Side-chain swaps in a nanobody designed against a Bacteroidota heavy metal transporter

Target, a heavy metal transporter from Bacteroidota (possibly a single domain of it): MKTNIIVENLKCNGCANTIRKDVGHLPGVEAVEVNVNSGCVTITHSHEAVALAVRAKLMHLGYPEVDSVHGVSKLALNARSYVSCAVGKMS

Starting nanobody, numbered sequentially along the chain: QVQLQESGGGLVQAGGSLRLSCAVSGITASDADMYWYRQAPGKQRELVAIIFDDDKIFYADSAKGRFTISRDNTKNTVYLQMDNLKPEDTAVYYCNAQYDYRNYWGQGTQVTVSS

Here is the predicted structure of the unmutated complex.
């Protein structure tokens, strides 16, 4: 199956690398494609329930799906995204 | 080597409670993202709950309000407290650790909820 997830805060190749590594190792994820310009994370996965763990991981990394955040939570997620992107560039 | 061992499963009446344990060795559980999954007969494995390495928690909709994930760092153990159990919660429950871009699985513990 393929699922397209449009995320916020995806700004650099370091972000994309972090997503590929962390999401790519989730159970049932077969492939991860990340398009920084569109903010699209595409996963190839074994069954529908796998996508829930992917969305939870993306939100934890600071890349929540578009229209899934409100107010203060969005501000906190943006701060984590900045840190994750900086770490990814260093690796 | 990293090992995960689940325990605490069993037979319980609907409305009852169980606490599952996942004993972790070979790594510090607080350095990993720790997951509970379950698989009912004839169904696909599904996520139940996550406790991340920074202590943030996520619950699947089926678990919200009834299940609680926690970690005891002194015992290097992750728990799943399951309250108000329903027959639909009958499954094998698996602990999973994601650490250093690898997955580690326990063998699972059977939970059976009778009506």
């Amino acid at each position: 199956m393929k699922t397209n997830i449009i995320v916020e805060n995806l700004k650099c190749n370091g972000c994309a690398n972090t997503i590929r590594k962390d999401v790519g190792h989730l159970p049932g994820v077969e492939a991860v494609e990340v398009n920084v310009n569109s903010g699209c994370v595409t996963i190839t996965h074994s069954h529908e329930a796998v996508a829930l763990a992917v969305r939870a991981k993306l939100m934890h990394l600071g890349y929540p799906e578009v229209d899934s955040v409100h107010g203060v939570s969005k501000l906190a997620l943006n701060a984590r995204s900045y840190v994750s992107c900086a770490v990814g560039k260093m690796s | 080597q990293v090992q995960l061992q689940e325990s605490g499963g069993g037979l319980v009446q609907a409305g009852g409670s169980l606490r599952l344990s996942c004993a972790v060795s070979g790594i510090t559980a607080s350095d990993a993202d720790m997951y509970w999954y379950r698989q009912a007969p004839g169904k696909q494995r599904e996520l139940v709950a996550i406790i991340f390495d920074d202590d943030k928690i996520f619950y699947a909709d089926s678990a919200k309000g009834r299940f609680t994930i926690s970690r005891d760092n002194t015992k290097n153990t992750v728990y799943l407290q399951m309250d108000n159990l329903k027959p639909e919660d009958t499954a094998v429950y698996y602990c999973n650790a994601q650490y250093d871009y690898r997955n580690y699985w326990g063998q699972g513990t059977q939970v059976t909820v009778s009506s």

All structures and binding outcomes described here are computed predictions, not measurements.

Round 1. In the presence of the CDR2 swaps F52W and K56W, predicted binding appears enhanced. Binder W52 keeps the phenylalanine's contact with target H60 and also reaches target A56. Binder K56 holds a positive charge near target R80, whereas W56 rests against target H60, L77 and R80. Broader packing and relief of repulsion may both contribute. The variant becomes the working design.

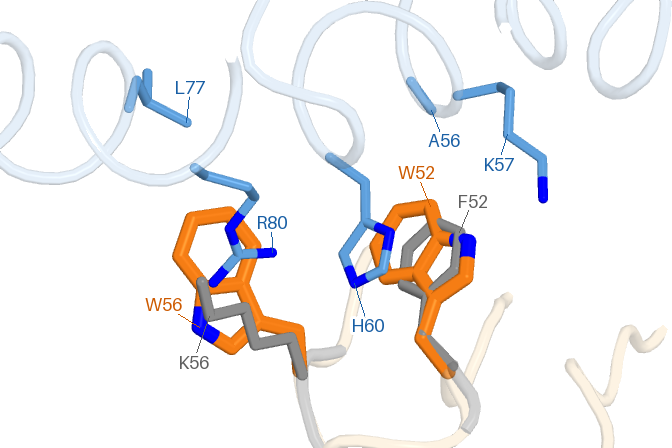
F52W and K56W, with old side chains in gray, new ones in orange, and target A56, K57, H60, L77 and R80 in blue. Each close-up shows one of several predicted models, with close polar atoms joined by dashes; a bond that most other predictions lack is treated as absent in the text.

Round 2. Following D33E in CDR1 and N96M, Q98Y and Y101R in CDR3, modelled binding is enhanced. Binder E33 retains the salt bridge to target K57, and M96 settles against target P27, which the asparagine only grazes. Binder Y98 packs against target H25 in place of a hydrogen bond to its backbone. R101 gives up target H25 and brings like charge near target K21, so not every swap need be helpful. All four are carried forward.

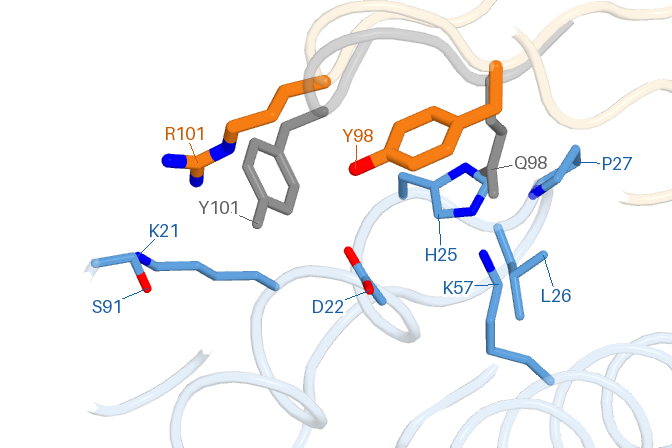
Q98Y and Y101R beside target K21, D22, H25, L26, P27 and K57.

Round 3. Predicted consequence of Y35H and D54N: roughly preserved binding. Binder Y35 lies against target H25 and L26 and hydrogen-bonds to target K57, while the smaller histidine only brushes L26. Binder N54 keeps the aspartate's hydrogen bond to target H60. New packing of binder E33 and W52 against target K57 may offset the losses, which include framework contacts with target H47. Neither swap is kept.

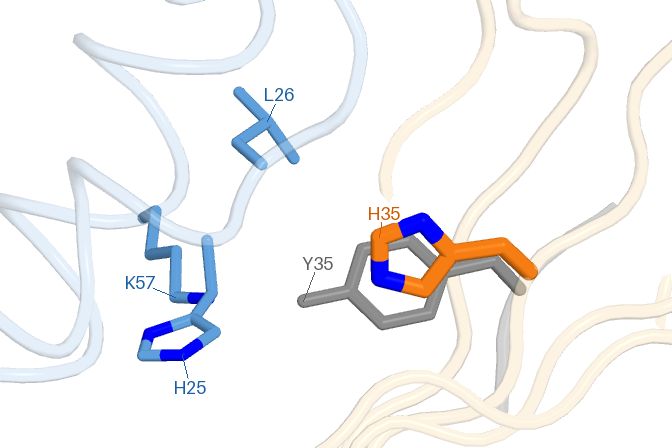
Y35H with target H25, L26 and K57.

Round 4. In the presence of Y35S and N103D, computed binding appears greatly diminished. Serine keeps none of the tyrosine's contacts with target H25, L26 and K57. Binder D103 touches target H25 without the asparagine's hydrogen bonds, and binder M96 loses target P27. Removing the ring probably leaves a gap, and aspartate lacks the amide that lets asparagine donate a hydrogen bond. The working design stands.

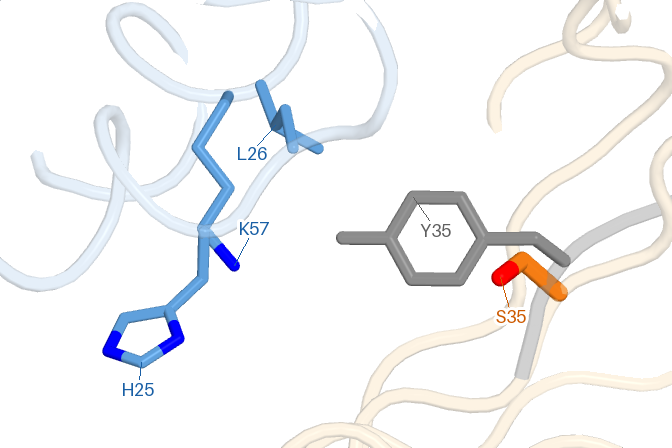
Y35S with target H25, L26 and K57.

Round 5. Following Y98G and R101A, predicted binding is essentially unaltered. Glycine gives up the packing on target H25, but binder A101 now touches that histidine and places no charge near target K21. A loss at one position may be balanced by a gain at the other, or neither large side chain may contribute much. The swaps are not adopted.

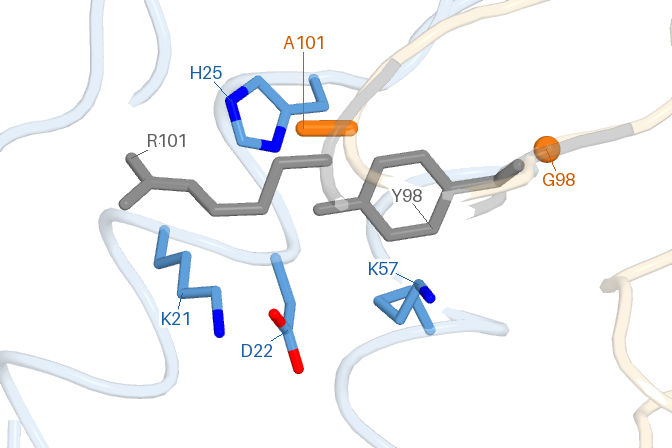
Y98G and R101A near target K21, D22, H25 and K57.

Round 6. Modelled consequence of R101K and N103R: weakened binding. Binder K101 forms a salt bridge with target D22, in principle preferable to the arginine's approach to target K21. Binder R103, however, trades the hydrogen bonds to target H25 for packing against target P27. Those bonds may be worth more than the new ion pair. Both swaps are set aside.

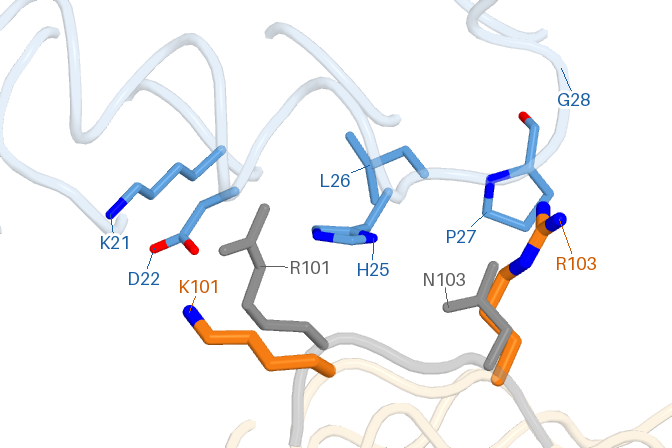
R101K and N103R near target K21, D22, H25, L26 and P27.

Round 7. In the presence of I50A and Y98F, predicted binding appears sharply diminished. The variant cannot be placed reliably on the target, so its contacts are unknown. In the working design, binder I50 only skims target A56, and Y98 rests on target H25. The isoleucine might support neighbouring binder side chains, but its loss cannot be separated from that of the tyrosine hydroxyl. Neither swap is retained.

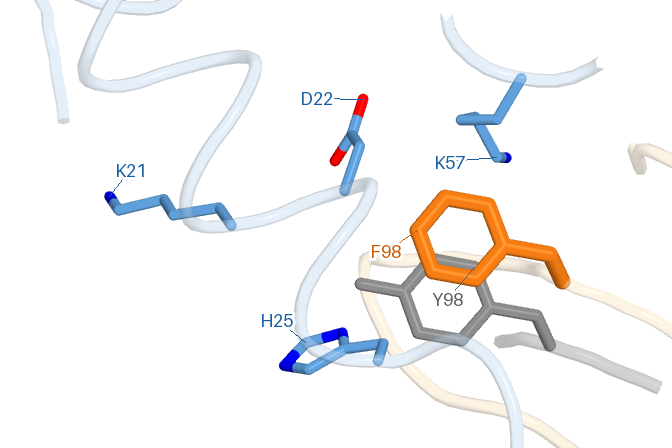
Y98F with target K21, D22, H25 and K57.

Round 8. Following W56K and N103H, computed binding is reduced. Restoring lysine at binder position 56 removes packing on target M59 and returns a positive charge to the vicinity of target R80. Binder H103 still hydrogen-bonds to the backbone of target H25 and packs along target H25, L26 and P27. The lysine therefore seems the likelier cause, in line with round 1. The working design is unchanged.

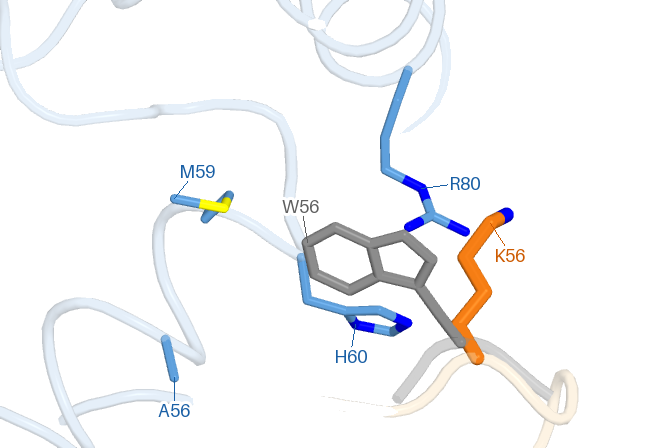
W56K beside target A56, M59, H60 and R80.

Round 9. Predicted consequence of W52D, W56Y, F58Y and R101L: severely weakened binding. No dependable model of the complex emerges. In the working design, binder W52, W56 and F58 together cover target L52, A56, M59 and H60. An aspartate would suit this largely nonpolar helical surface poorly, although the effects of the four swaps cannot be told apart. None is carried forward.

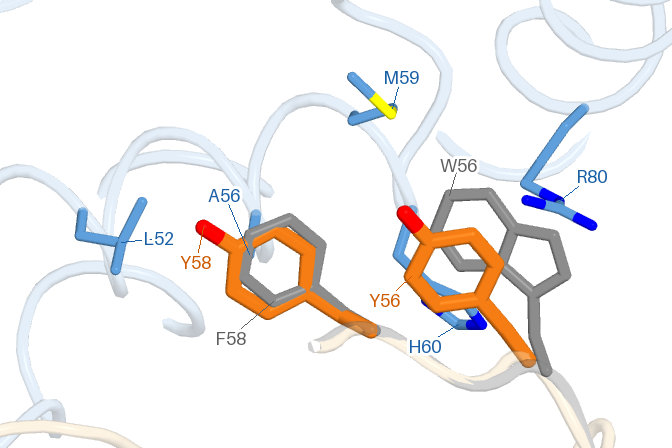
W56Y and F58Y, laid onto the working design's pose, with target L52, A56, M59, H60 and R80.

Round 10. In the presence of W52R and W56Q, modelled binding appears greatly diminished. The variant's position on the target is too uncertain for contacts to be assigned. Both tryptophans that cover target A56, M59 and H60 give way to flexible polar side chains, which suggests that this patch favors broad aromatic surfaces. The working design keeps its tryptophans.

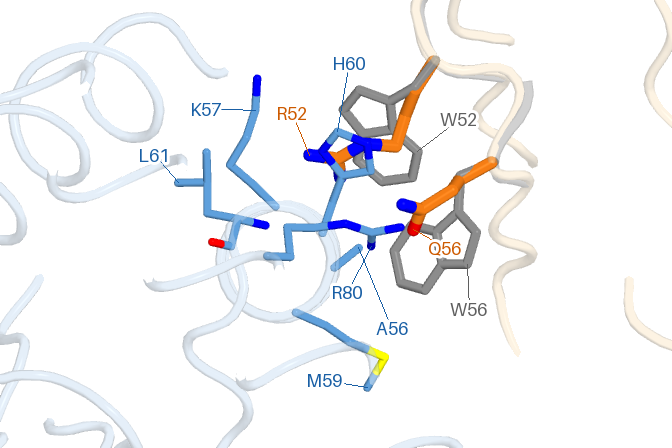
W52R and W56Q, superimposed on the working design's pose, with target A56, K57, M59, H60 and R80.

Round 11. Following D54E and Y98F, predicted binding is reduced. Binder D54 packs against and hydrogen-bonds to target H60, whereas the longer glutamate finds no stable partner despite its identical charge. Binder F98 still rests on target H25 and also touches target D22. Side-chain length at position 54 may be responsible, though binder Y35 and N103 also lose hydrogen bonds. Both swaps are dropped.

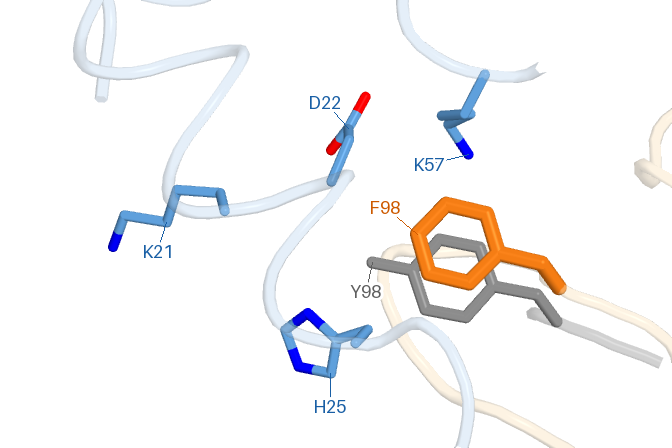
Y98F beside target K21, D22, H25 and K57.

Round 12. Computed consequence of Y98R and R101F: weakened binding. Binder R98 hydrogen-bonds to the backbone of target D22, and F101 extends its position's contact from target K21 to target D22 and H25. However, R98 also brings positive charge near target K57, which loses its hydrogen bond with binder Y35. That disturbance may outweigh the added contacts. The working design stays as it is.

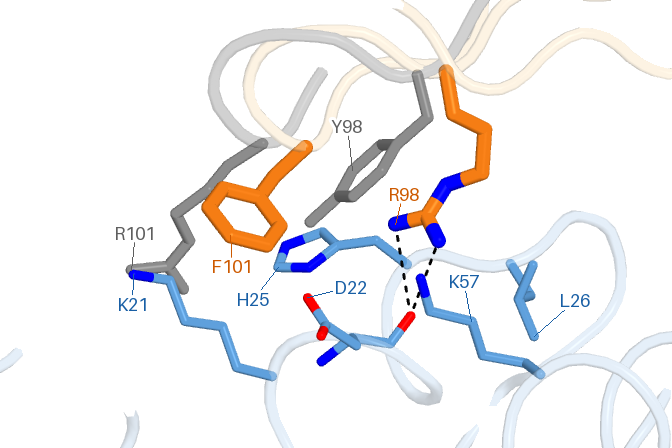
Y98R and R101F with target K21, D22, H25, L26 and K57.

Round 13. In the presence of F58Y and Y98H, predicted binding appears diminished. Binder Y58 keeps target A56 but loses target L52, perhaps because a hydroxyl fits poorly beside leucine. Binder H98 lies against target H25 and L26, while Y35 loses both of those contacts and its hydrogen bond to target K57. Either change could account for the decline, and neither swap is kept.

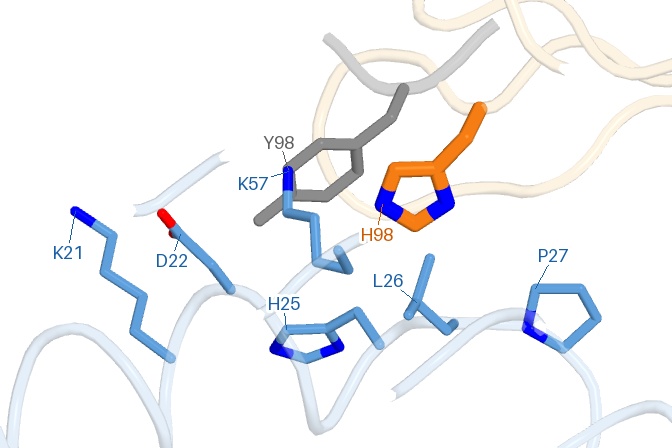
Y98H near target K21, D22, H25, L26, P27 and K57.

Round 14. Following E33I, W56S, F58Y and N103H, modelled binding is much reduced. The complex has no trustworthy arrangement, so only the old contacts offer guidance. Isoleucine cannot reproduce the salt bridge from binder E33 to target K57, and serine offers little of the surface that W56 lays over target M59 and H60. These losses are plausible causes, but neither is isolated. All four swaps are discarded.

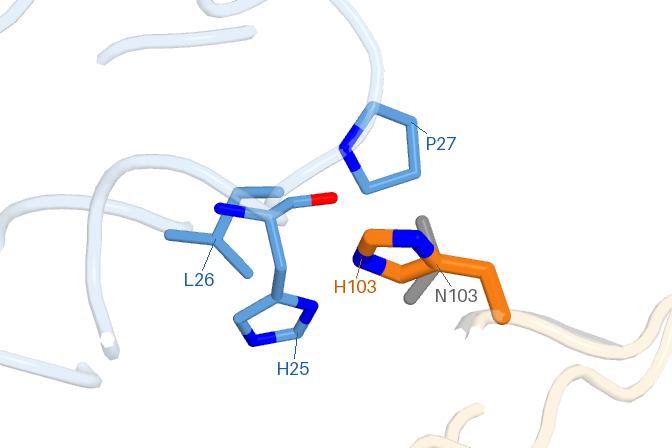
N103H, laid onto the working design's pose, with target H25, L26 and P27.

Round 15. Predicted consequence of E33W and Y35Q: greatly weakened binding. The model settles on no reliable binding mode. Both binder residues that bond to target K57 are replaced at once, removing the negative charge as well as the ring that covers target H25 and L26. The bulky tryptophan may also crowd the site. The working design is retained.

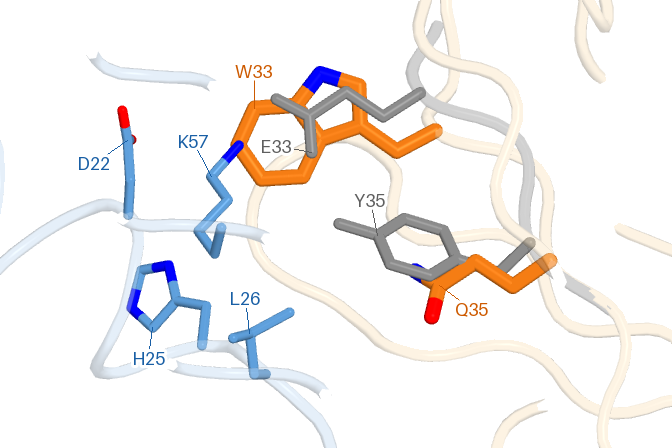
E33W and Y35Q with target D22, H25, L26 and K57.

Round 16. In the presence of I50K and D54E, computed binding appears severely diminished. New contacts cannot be read because the variant's placement is uncertain. D54E also occurs in the milder decline of round 11, which casts suspicion on the lysine. It would put a charge at a nonpolar binder position beside target A56, not far from target K57. Neither swap is adopted.

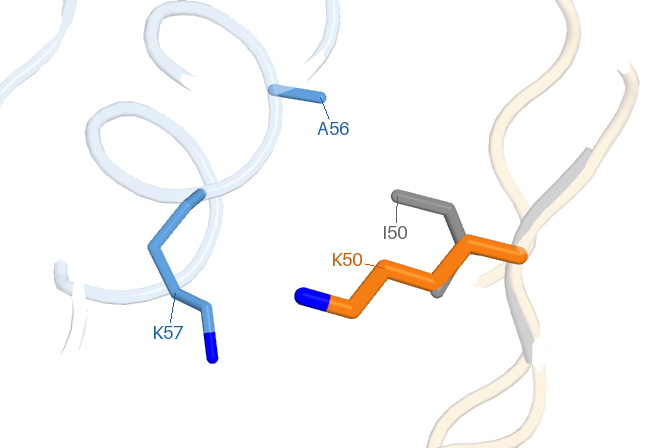
I50K, superimposed on the working design's pose, with target A56 and K57.

Round 17. Following M96I and R101W, predicted binding is reduced. The shorter, branched isoleucine does not maintain the methionine's contact with target P27. Binder W101 packs against target K21 without a like charge and makes a backbone hydrogen bond to target H25. The lost proline contact is a reasonable explanation, although a cost from the tryptophan's bulk is not excluded. Both swaps are left behind.

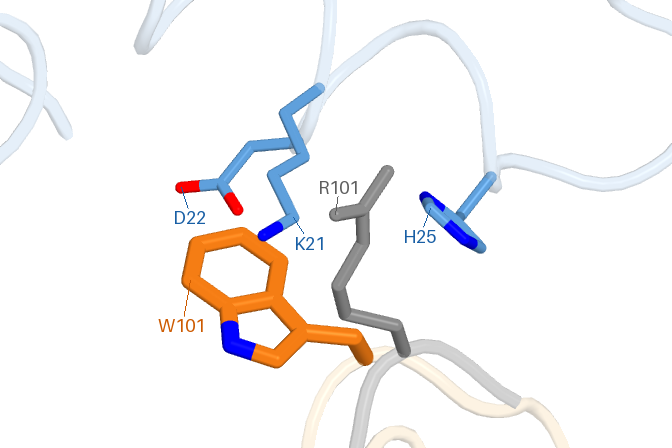
R101W beside target K21, D22 and H25.

Round 18. Modelled consequence of Y35M, I50L, D54P and Y98D: much weakened binding. Binder D98 gains a salt bridge to target K57 and a hydrogen bond to target H25, and L50 meets target A56 more fully. In contrast, binder M35 scarcely reaches target L26, P54 abandons target H60, and W52 loses target A56. The new contacts apparently do not repay these losses. The working design stands.

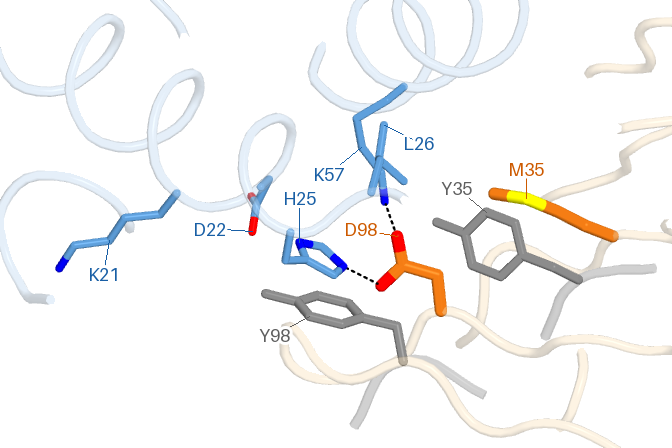
Y35M and Y98D with target K21, D22, H25, L26 and K57.

Round 19. In the presence of Y99R and R101Y, predicted binding appears enhanced. Binder position 101 regains its original tyrosine, which packs against target K21 and H25, makes a backbone hydrogen bond to H25, and removes the like charge beside K21. Binder position 99 has no lasting target contact as either residue, so the contacts do not explain any part it plays. Both swaps are carried forward.

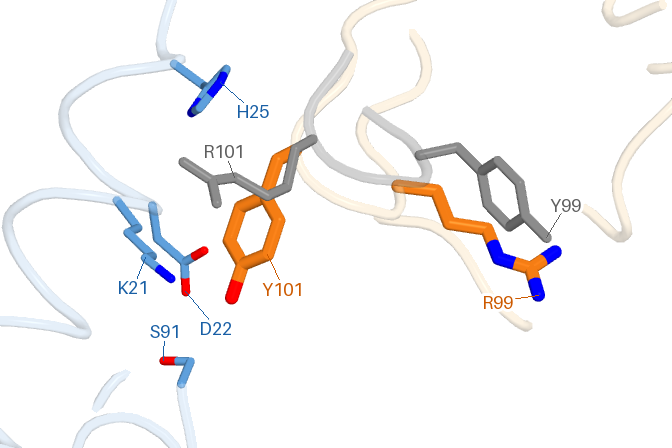
Y99R and R101Y with target K21, D22, H25 and S91.

The best design overall is the working design after round 19: QVQLQESGGGLVQAGGSLRLSCAVSGITASDAEMYWYRQAPGKQRELVAIIWDDDWIFYADSAKGRFTISRDNTKNTVYLQMDNLKPEDTAVYYCMAYRDYRNYWGQGTQVTVSS

It differs from the starting nanobody by D33E, F52W, K56W, N96M, Q98Y and Y99R. Its predicted binding is far better than that of the start, and its interface is modelled with moderate confidence.

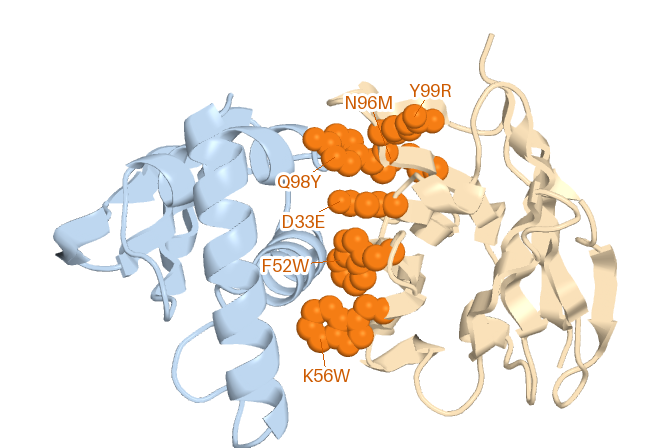
The whole final complex, with the target in pale blue, the binder in pale orange and side chains that differ from the start as orange spheres.

Because every round combines swaps, preferences at single positions remain inferences. Over target L52, A56, M59 and H60, the predictions favor an aromatic CDR2, with tryptophans at binder positions 52 and 56 and phenylalanine at 58. Beside these they favor isoleucine at 50 and a short polar residue at 54 that hydrogen-bonds to target H60. In the final model, binder D54 also forms a salt bridge with target R80.

At target K57, the predictions favor an acidic residue at binder position 33 and a ring at 35, where tyrosine is retained and histidine appears tolerated. Along target K21 to P27, they favor methionine at binder position 96 against the proline, tyrosine at 101 against K21 and H25, and asparagine at 103 bonded to the H25 backbone. Binder Y98 contacts target D22 and H25 but appears dispensable when position 101 is alanine. The binder framework completes the interface, with Y37 and W105 on target P27, Q44 and R45 on target H47, and L47 on target L52 and A53.

The predictions generally disfavor positive charge close to target K21, K57 or R80, small or polar replacements for the CDR2 tryptophans, and loss of the ring at binder position 35. They also disfavor variants that gain a salt bridge while giving up established packing and hydrogen bonds around target H25 and H60.